# A minibinder on the surface of a staphylococcal sugar-phosphate isomerase

The surface this binder covers is built mostly from helices, with a short strand and several loops alongside, and it mixes aromatic, aliphatic and polar side chains. It belongs to an RpiB/LacA/LacB family sugar-phosphate isomerase from Staphylococcus.

Target sequence: MKLYLNATTKGQALKEKLLSFLVAKGHDVVDLTSSEDGDDVFKVTQQTVMKIQSDLESKAIIVDDYGIAPFIIANKYKHIICASVSDEQSSKMTRRHNNTNIIVLGSEIIGATLVQNCADAFFKADYDAGRHQIRIDMLNHMC

Starting minibinder, 64 residues: QTEEEKFYDKAYEVMDEIIEKLGLKEGESYEPLLFKQIVNAPGLIMNSPEGFEIFLEEFKKFLS

This is the structural model for those sequences.
């Protein structure tokens, strides 16, 4: 499974720590971060969304200062279920319950160790399709 | 009532609160996006008063 990683300028320091951690854990990580686009949260989010839309088995993490703007933006796109995650349990439960394909993390909300645990939990969690498919269909139709 | 049902009941309550606080009209096109945000950020929006206020400010800007 391919994992895309992106960040705004405000999230880049935490993203670098997260990138190093995920690579060390053996994840297949592609860093999308661009120095030219990092101040444009719409471009950062859109570029990440486009990767996921081209391969719906892939997952992504976007790092920002609060992780709210990319969260709102990403959820406007078809086939995208983006979660704003502040703890390890929420990251795991979001993936398993909502079939989340993008999470956003805020460097002003979450510390580096917890970010690593949230990312690792997101990657390892399996989606529980039986009980939750009806809910996912509702979310997709609402947008 | 299952835990899943309790979760969605809370999400609808929070959605109604946001609609009221921002002075929005019910039945508008923003409602599906707002609900999608709430259910995908329970730590931020449902369980953190500070996170809730930050979200309100950003969502209001987004609607402008």
């Amino acid at each position: 499974m391919k994992l895309y990683l992106n960040a705004t300028t405000k999230g880049q320091a935490l993203k670098e720590k997260l990138l190093s951690f995920l690579v060390a854990k053996g994840h297949d990580v592609v860093d999308l971060t661009s120095s030219e686009d990092g101040d444009d949260v719409f471009k950062v989010t859109q570029q990440t969304v486009m990767k996921i839309q081209s391969d719906l088995e892939s997952k992504a993490i976007i790092v920002d200062d609060y992780g709210i703007a990319p969260f709102i933006i990403a959820n406007k796109y078809k086939h995208i279920i983006c979660a704003s995650v502040s703890d390890e349990q929420s990251s795991k439960m979001t993936r398993r319950h909502n079939n989340t394909n993008i999470i956003v993390l805020g460097s002003e909300i979450i510390g580096a160790t917890l970010v690593q645990n949230c990312a690792d939990a997101f990657f390892k969690a399996d989606y529980d399709a039986g009980r939750h498919q009806i809910r996912i269909d509702m979310l997709n139709h609402m947008c | 009532q299952t835990e899943e049902e309790k979760f969605y009941d809370k999400a609808y309550e929070v959605m109604d609160e946001i609609i009221e606080k921002l002075g929005l009209k019910e039945g508008e096109s923003y409602e599906p996006l707002l609900f999608k945000q709430i259910v995908n950020a329970p730590g931020l929006i449902m369980n953190s008063p500070e996170g809730f206020e930050i979200f309100l400010e950003e969502f209001k800007k987004f609607l402008s």

All structures and binding outcomes here come from computation, not measurement. Each variant is made from the best design so far, the current lead, and compared with it.

## Helices 2 and 4 and the binder's loops

The first variant is K36T+F55K, in binder helices 2 and 4. The starting design has no reliable placement on the target, so neither Lys36 nor Phe55 can be assigned a partner. When the pair is introduced, predicted binding is weakened. The variant cannot be placed either, which leaves no contacts to explain the loss, and the starting design stays.

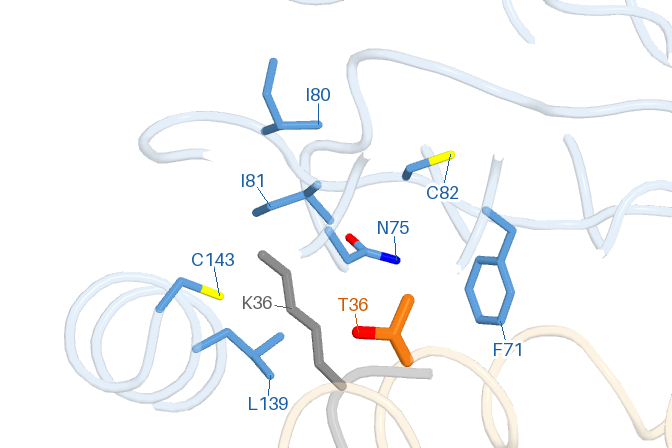
The K36T swap near target Phe71, Asn75, Ile80 and their neighbours, with the old side chain in gray, the new one in orange and target residues in blue. Only one of the repeated predictions is pictured each time, with dashes for its possible hydrogen bonds; some don't hold up in repeat predictions, and the text doesn't count them.

S29D changes a binder loop serine whose partners are likewise unknown. The variant's modelled grip on the target is no tighter or looser than before. The added negative charge leaves the binder's position unresolved, and the swap is set aside.

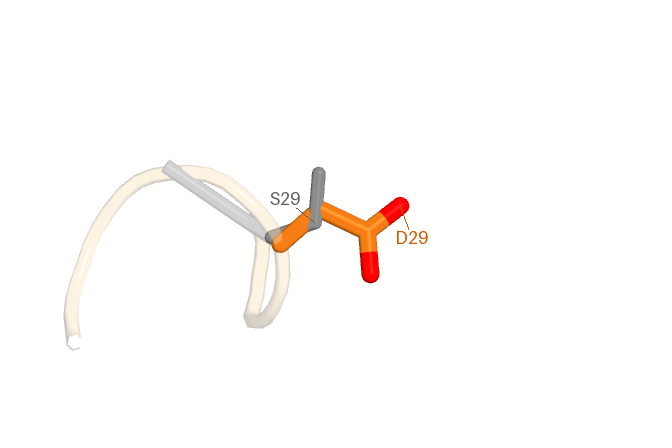
The S29D swap, with no target residue near enough to draw.

A41L+F62D enlarges a loop alanine and replaces a helix 4 ring with a carboxylate, again with no starting contacts to go on. The pair is expected to lower affinity for the target. With the docking still uncertain, I cannot say which swap is responsible, and neither is kept.

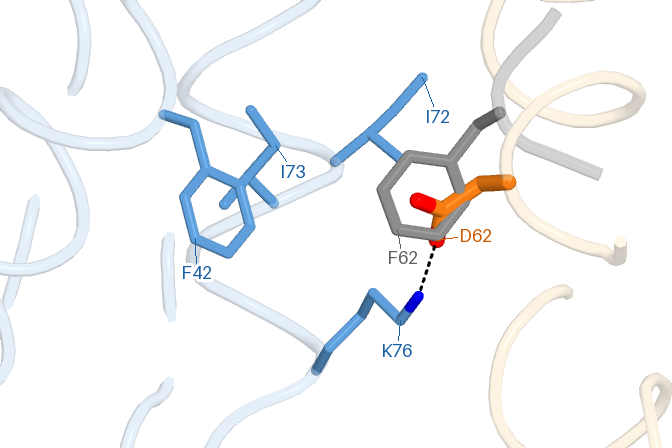
The F62D swap beside target Phe42, Ile72, Ile73 and Lys76.

S29D+Q37L combines the loop aspartate with a leucine in helix 2; neither old residue has a defined partner. Set against the current lead, this variant's predicted binding is far superior, and both swaps are carried forward. The binder now has a definite seat, with its Leu37 against target Phe71, Ile72 and Asn75, while its Asp29 makes no lasting contact. Since S29D alone changes little, the leucine is the likely cause. A nonpolar side chain should suit a ring and an isoleucine better than glutamine, whose amide is costly to bury without hydrogen-bond partners.

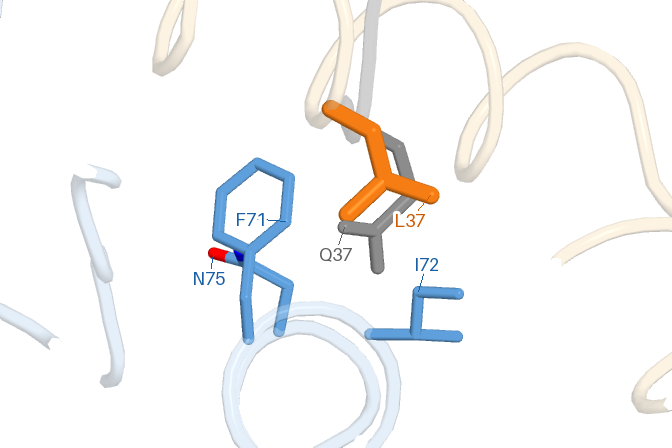
The Q37L swap beside target Phe71, Ile72 and Asn75.

## Helix 4 near target Tyr66 and Ile68

E3R+E58L replaces two binder glutamates: Glu3 in helix 1 grazes target Arg96, and Glu58 in helix 4 rests on target Ile68. With these swaps, the modelled complex seems more loosely bound, so the lead stands. Binder Arg3 finds no steady partner, while Leu58 reaches target Ile68 and Ala69, and binder Phe62 picks up target Phe42 and Ala69. The extra packing does not account for the loss. Removing negative charge may matter, but the two swaps cannot be separated here.

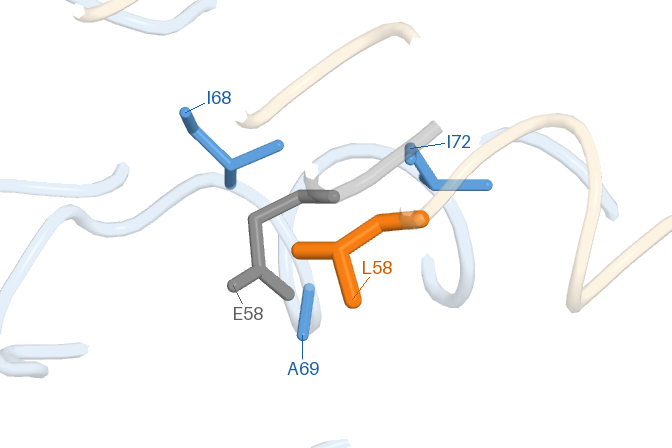
The E58L swap beside target Ile68, Ala69 and Ile72.

I54L shifts the branch point of a helix 4 side chain that lies against target Tyr66 and Ile68. The swap is predicted to leave the binder better able to bind, and it joins the lead. Leu54 keeps only target Tyr66, but binder Glu58 now extends to target Ala69 and Ile72, and binder Phe62 meets target Phe42. Leucine favors helices more than isoleucine does, and its shape may let the rest of helix 4 settle more comfortably.

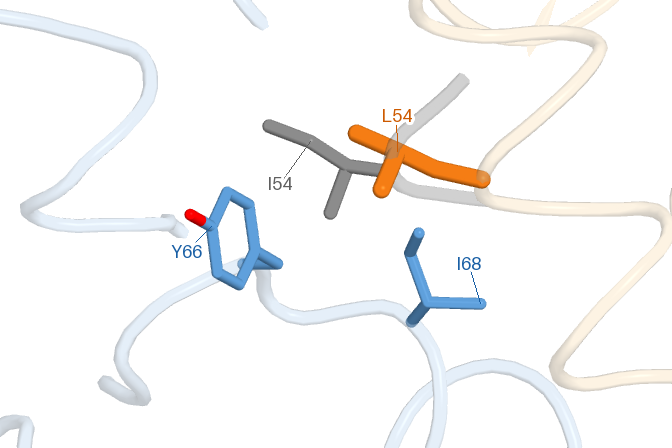
The I54L swap beside target Tyr66 and Ile68.

## Helix 1 and the start of helix 2

D9E lengthens an acidic side chain in binder helix 1 that has no regular contact with the target. When it is introduced into the current lead, computed binding is left essentially unchanged. Glu9 finds no partner either, as one might expect when the charge is the same and the reach only a little longer. The lead keeps Asp9.

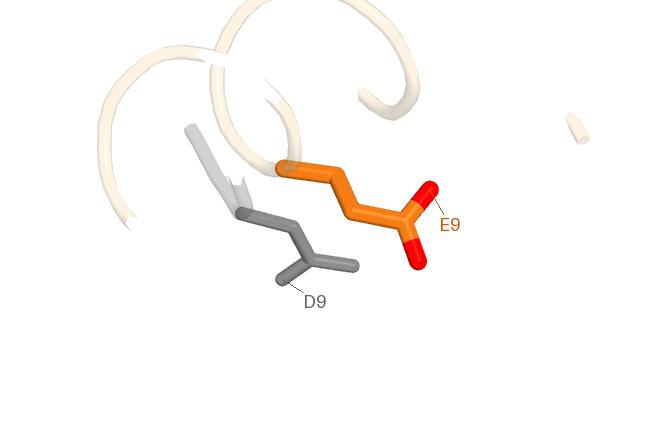
The D9E swap, with no target residue within drawing range.

In E4D+L33F, binder Glu4 starts out salt-bridged to target Arg135, and binder Leu33 leans on target Asn75 and Lys76. The variant's predicted grip is about as tight as before, and it is not adopted. Asp4 gives up the salt bridge and touches target Asn140, while Phe33 keeps the leucine's partners and adds target Ile72. Either both swaps are tolerated, or a gain at one offsets a loss at the other.

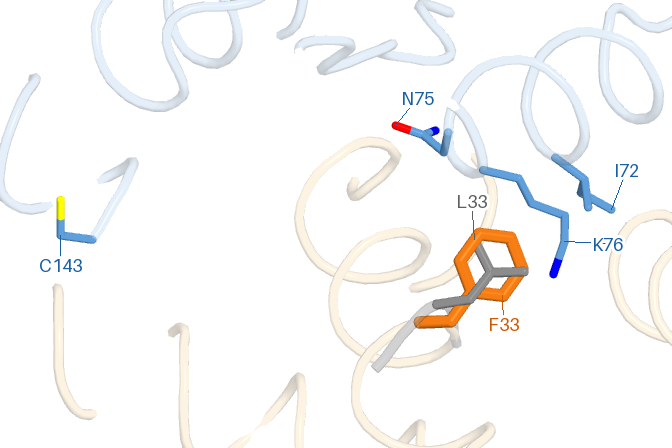
The L33F swap beside target Ile72, Asn75, Lys76 and Cys143.

## The patch around target Ile72 and its borders

L54M+F55L changes neighbours in binder helix 4, where Leu54 sits on target Tyr66 and Phe55 on target Ile72. The pair is expected to lower affinity sharply and is dropped. Met54 adds target Ile68, Leu55 spreads across target Ile68, Phe71 and Ile72, and binder Phe62 reaches target Lys76. However, binder Leu44 leaves target Ile68, and binder Glu58 leaves target Ala69 and Ile72. I read this as a less favorable seating of the helices, without blaming either swap alone.

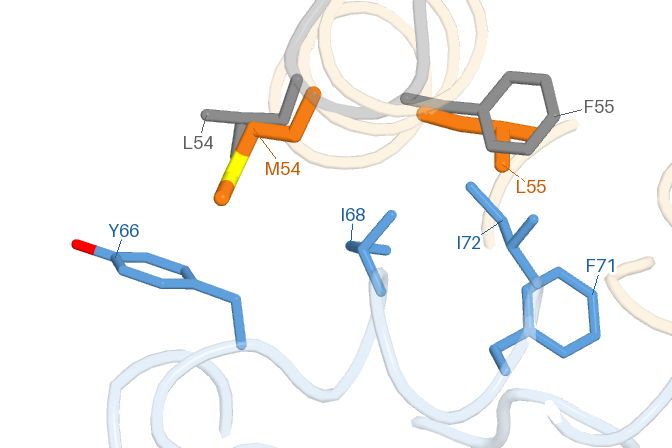
The L54M+F55L swaps beside target Tyr66, Ile68, Phe71 and Ile72.

P32A+G43I replaces binder Pro32 in helix 2, which nestles against target Met142 and Cys143, and binder Gly43 in helix 3, which brushes target Ser86. Against the current lead, the variant's computed binding is inferior, so neither swap stays. Ala32 only skims target Cys143, and Ile43 makes glancing contact with target Ser86, Asp87 and Ser90. The cost could come from losing the proline's packing, from putting a greasy side chain beside polar ones, or both.

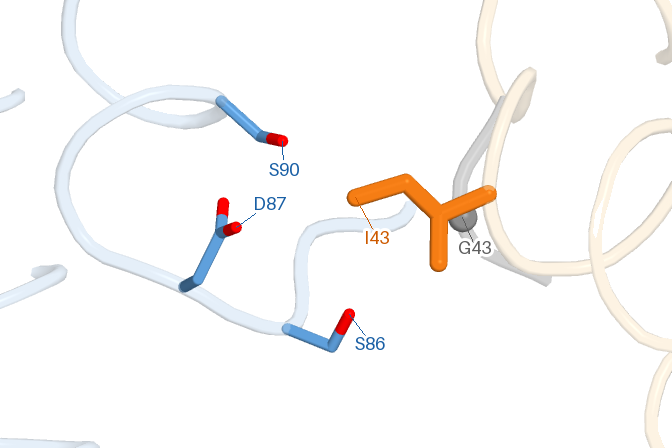
The G43I swap beside target Ser86, Asp87 and Ser90.

E17K+F59Y reverses the charge of binder Glu17, which has no steady target partner, and adds a hydroxyl to binder Phe59, which lies on target Ile72. With both, the modelled complex seems more tightly bound, and this becomes the current lead. Lys17 in helix 1 stays unengaged and Tyr59 stays on target Ile72, so the contacts do not explain the gain or show which swap supplies it.

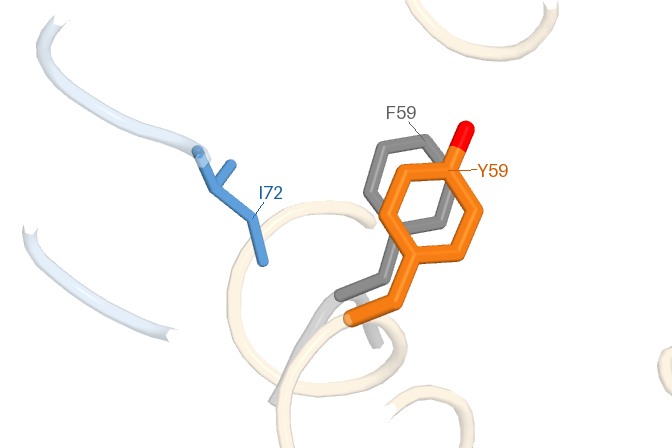
The F59Y swap beside target Ile72.

E58N alters the binder glutamate that now stretches over target Ile68, Ala69 and Ile72. The swap is predicted to leave the binder less able to bind, and Glu58 is retained. Asn58 reaches only target Ile68, which binder Leu54 also picks up. Glutamate probably offers a useful combination of methylene groups for packing and a charged tip that can stay in water. Both asparagine and the leucine tried earlier lack that combination.

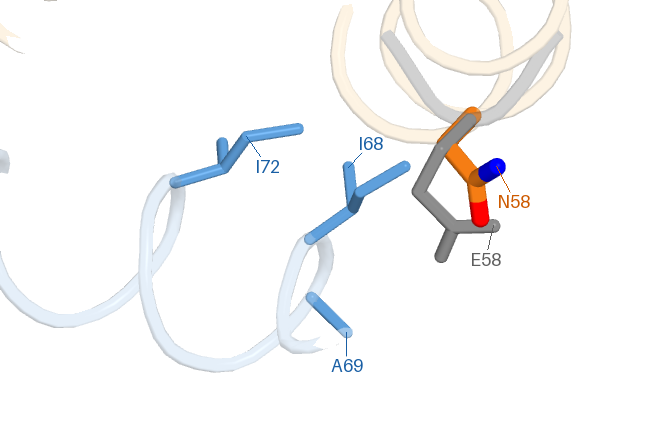
The E58N swap beside target Ile68, Ala69 and Ile72.

Y59H puts an imidazole where binder Tyr59 covers target Ile72. When it enters the current lead, predicted binding is greatly weakened, so the tyrosine stays. His59 touches target Ile68, Ala69 and Ile72, and the backbone of binder Phe62 gains a hydrogen bond to target Lys76. Meanwhile, binder Phe55 moves from target Ile72 to Tyr66 and Ile68, and binder Leu44 and Leu54 lose their hold on target Ile68 and Tyr66, respectively. The smaller, more polar ring seems unable to support the arrangement that phenylalanine and tyrosine both allow.

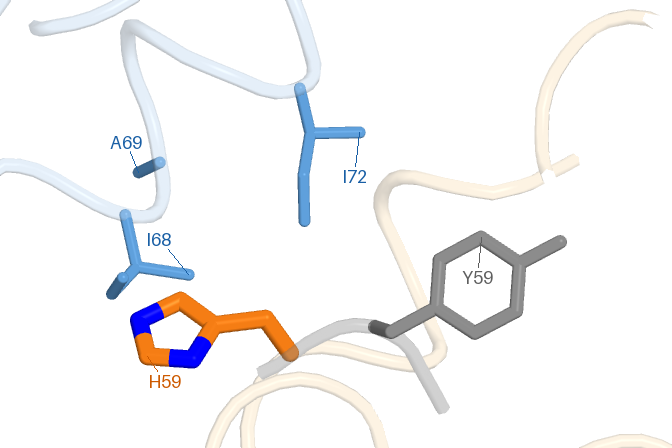
The Y59H swap beside target Ile68, Ala69 and Ile72.

## Around target Phe42, Asn75 and Lys76

L33S changes the binder leucine lying along target Asn75 and Lys76. The variant's modelled grip is looser than before, and the lead is unchanged. Ser33 has no lasting contact with the target. Even polar residues offer carbon surface to pack against, and serine is probably too short to reach it, whereas leucine and phenylalanine both do.

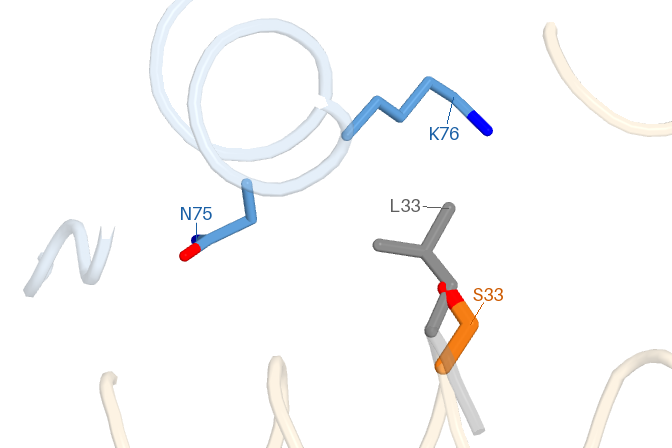
The L33S swap beside target Asn75 and Lys76.

L33A+F62I changes the same leucine together with binder Phe62, whose ring sits among target Phe42, Ala69, Ile72 and Ile73. These swaps are expected to lower affinity a great deal and are discarded. Ala33 falls out of contact, as serine does, and Ile62 retains only target Ala69 and Ile72. Both smaller side chains plausibly contribute, though their shares are unknown.

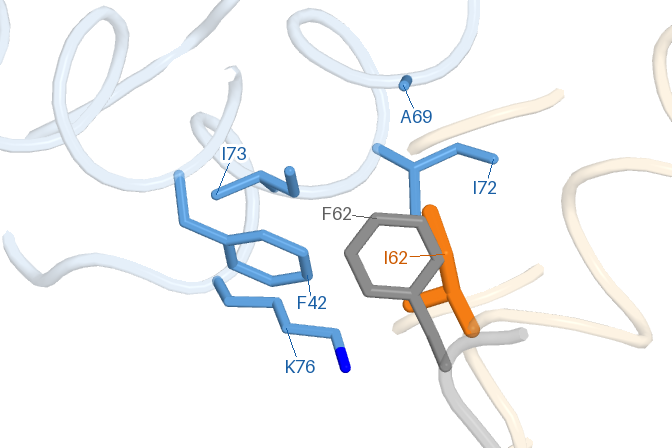
The F62I swap beside target Phe42, Ala69, Ile72, Ile73 and Lys76.

F55L+F62L puts leucines in place of binder Phe55, on target Ile72, and binder Phe62, in that same nonpolar cluster. Compared with the current lead, its predicted binding is far inferior, so both rings stay. Each leucine keeps the partners of the ring it replaces. Binder Leu54 gains target Ile68 and binder Leu63 gains target Lys76, but binder Tyr59 loses target Ile72. These shifts hardly explain so large a drop. I suspect leucine touches the same residues while filling the space less well, at one position or both.

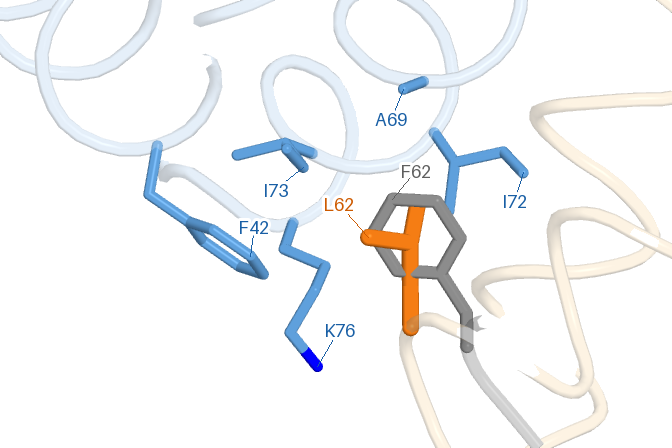
The F62L swap beside target Phe42, Ala69, Ile72, Ile73 and Lys76.

K36L replaces a binder lysine that lies against target Asn75 and hydrogen-bonds to the backbone of target Asn75 and Ile80. With this swap, the computed complex seems much more loosely bound, and Lys36 is kept. Leu36 still touches target Asn75, but its side chain cannot donate hydrogen bonds. The target's backbone carbonyls apparently need a polar partner here, right next to position 37, where leucine is favored.

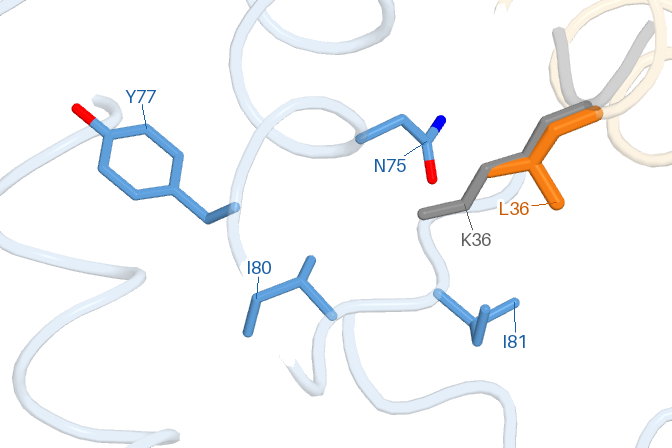
The K36L swap beside target Asn75, Tyr77, Ile80 and Ile81.

## The whole interface

The best design overall carries E17K+S29D+Q37L+I54L+F59Y. It is predicted to bind far better than the start, through a confidently modelled interface.

Final sequence: QTEEEKFYDKAYEVMDKIIEKLGLKEGEDYEPLLFKLIVNAPGLIMNSPEGFELFLEEYKKFLS

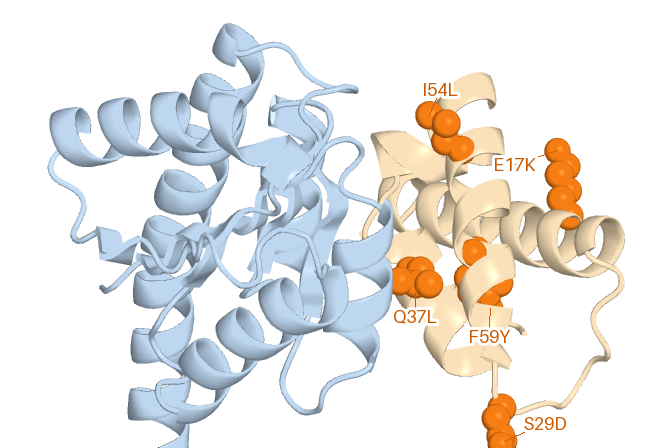
The final complex, with the target in pale blue, the binder in pale orange and the side chains that differ from the start as orange spheres.

The predictions favor a binder that covers the target's nonpolar patch around Ile68, Phe71 and Ile72. On the binder, that means leucine at 37, leucine rather than isoleucine at 54, glutamate at 58 and a large aromatic ring at 59. Phenylalanine appears preferred at 55 and 62, although neither is changed alone. Binder Ala41 and Leu44 complete the cover, on target Phe71 and Ile68.

Beside that patch, the predictions favor a bulky nonpolar side chain at binder position 33 and a lysine at 36 to reach the target's backbone. Binder Asn40, never varied, makes a backbone-to-backbone hydrogen bond with target Ser84 and also bonds to target Asn98.

The models argue against shrinking the helix 4 rings, shortening binder residues 33 or 58, or trading the hydrogen bonds of Lys36 for a nonpolar contact. They also warn against judging a swap by its new contacts alone, since several variants add contacts locally, disturb their neighbours and are predicted to bind less well.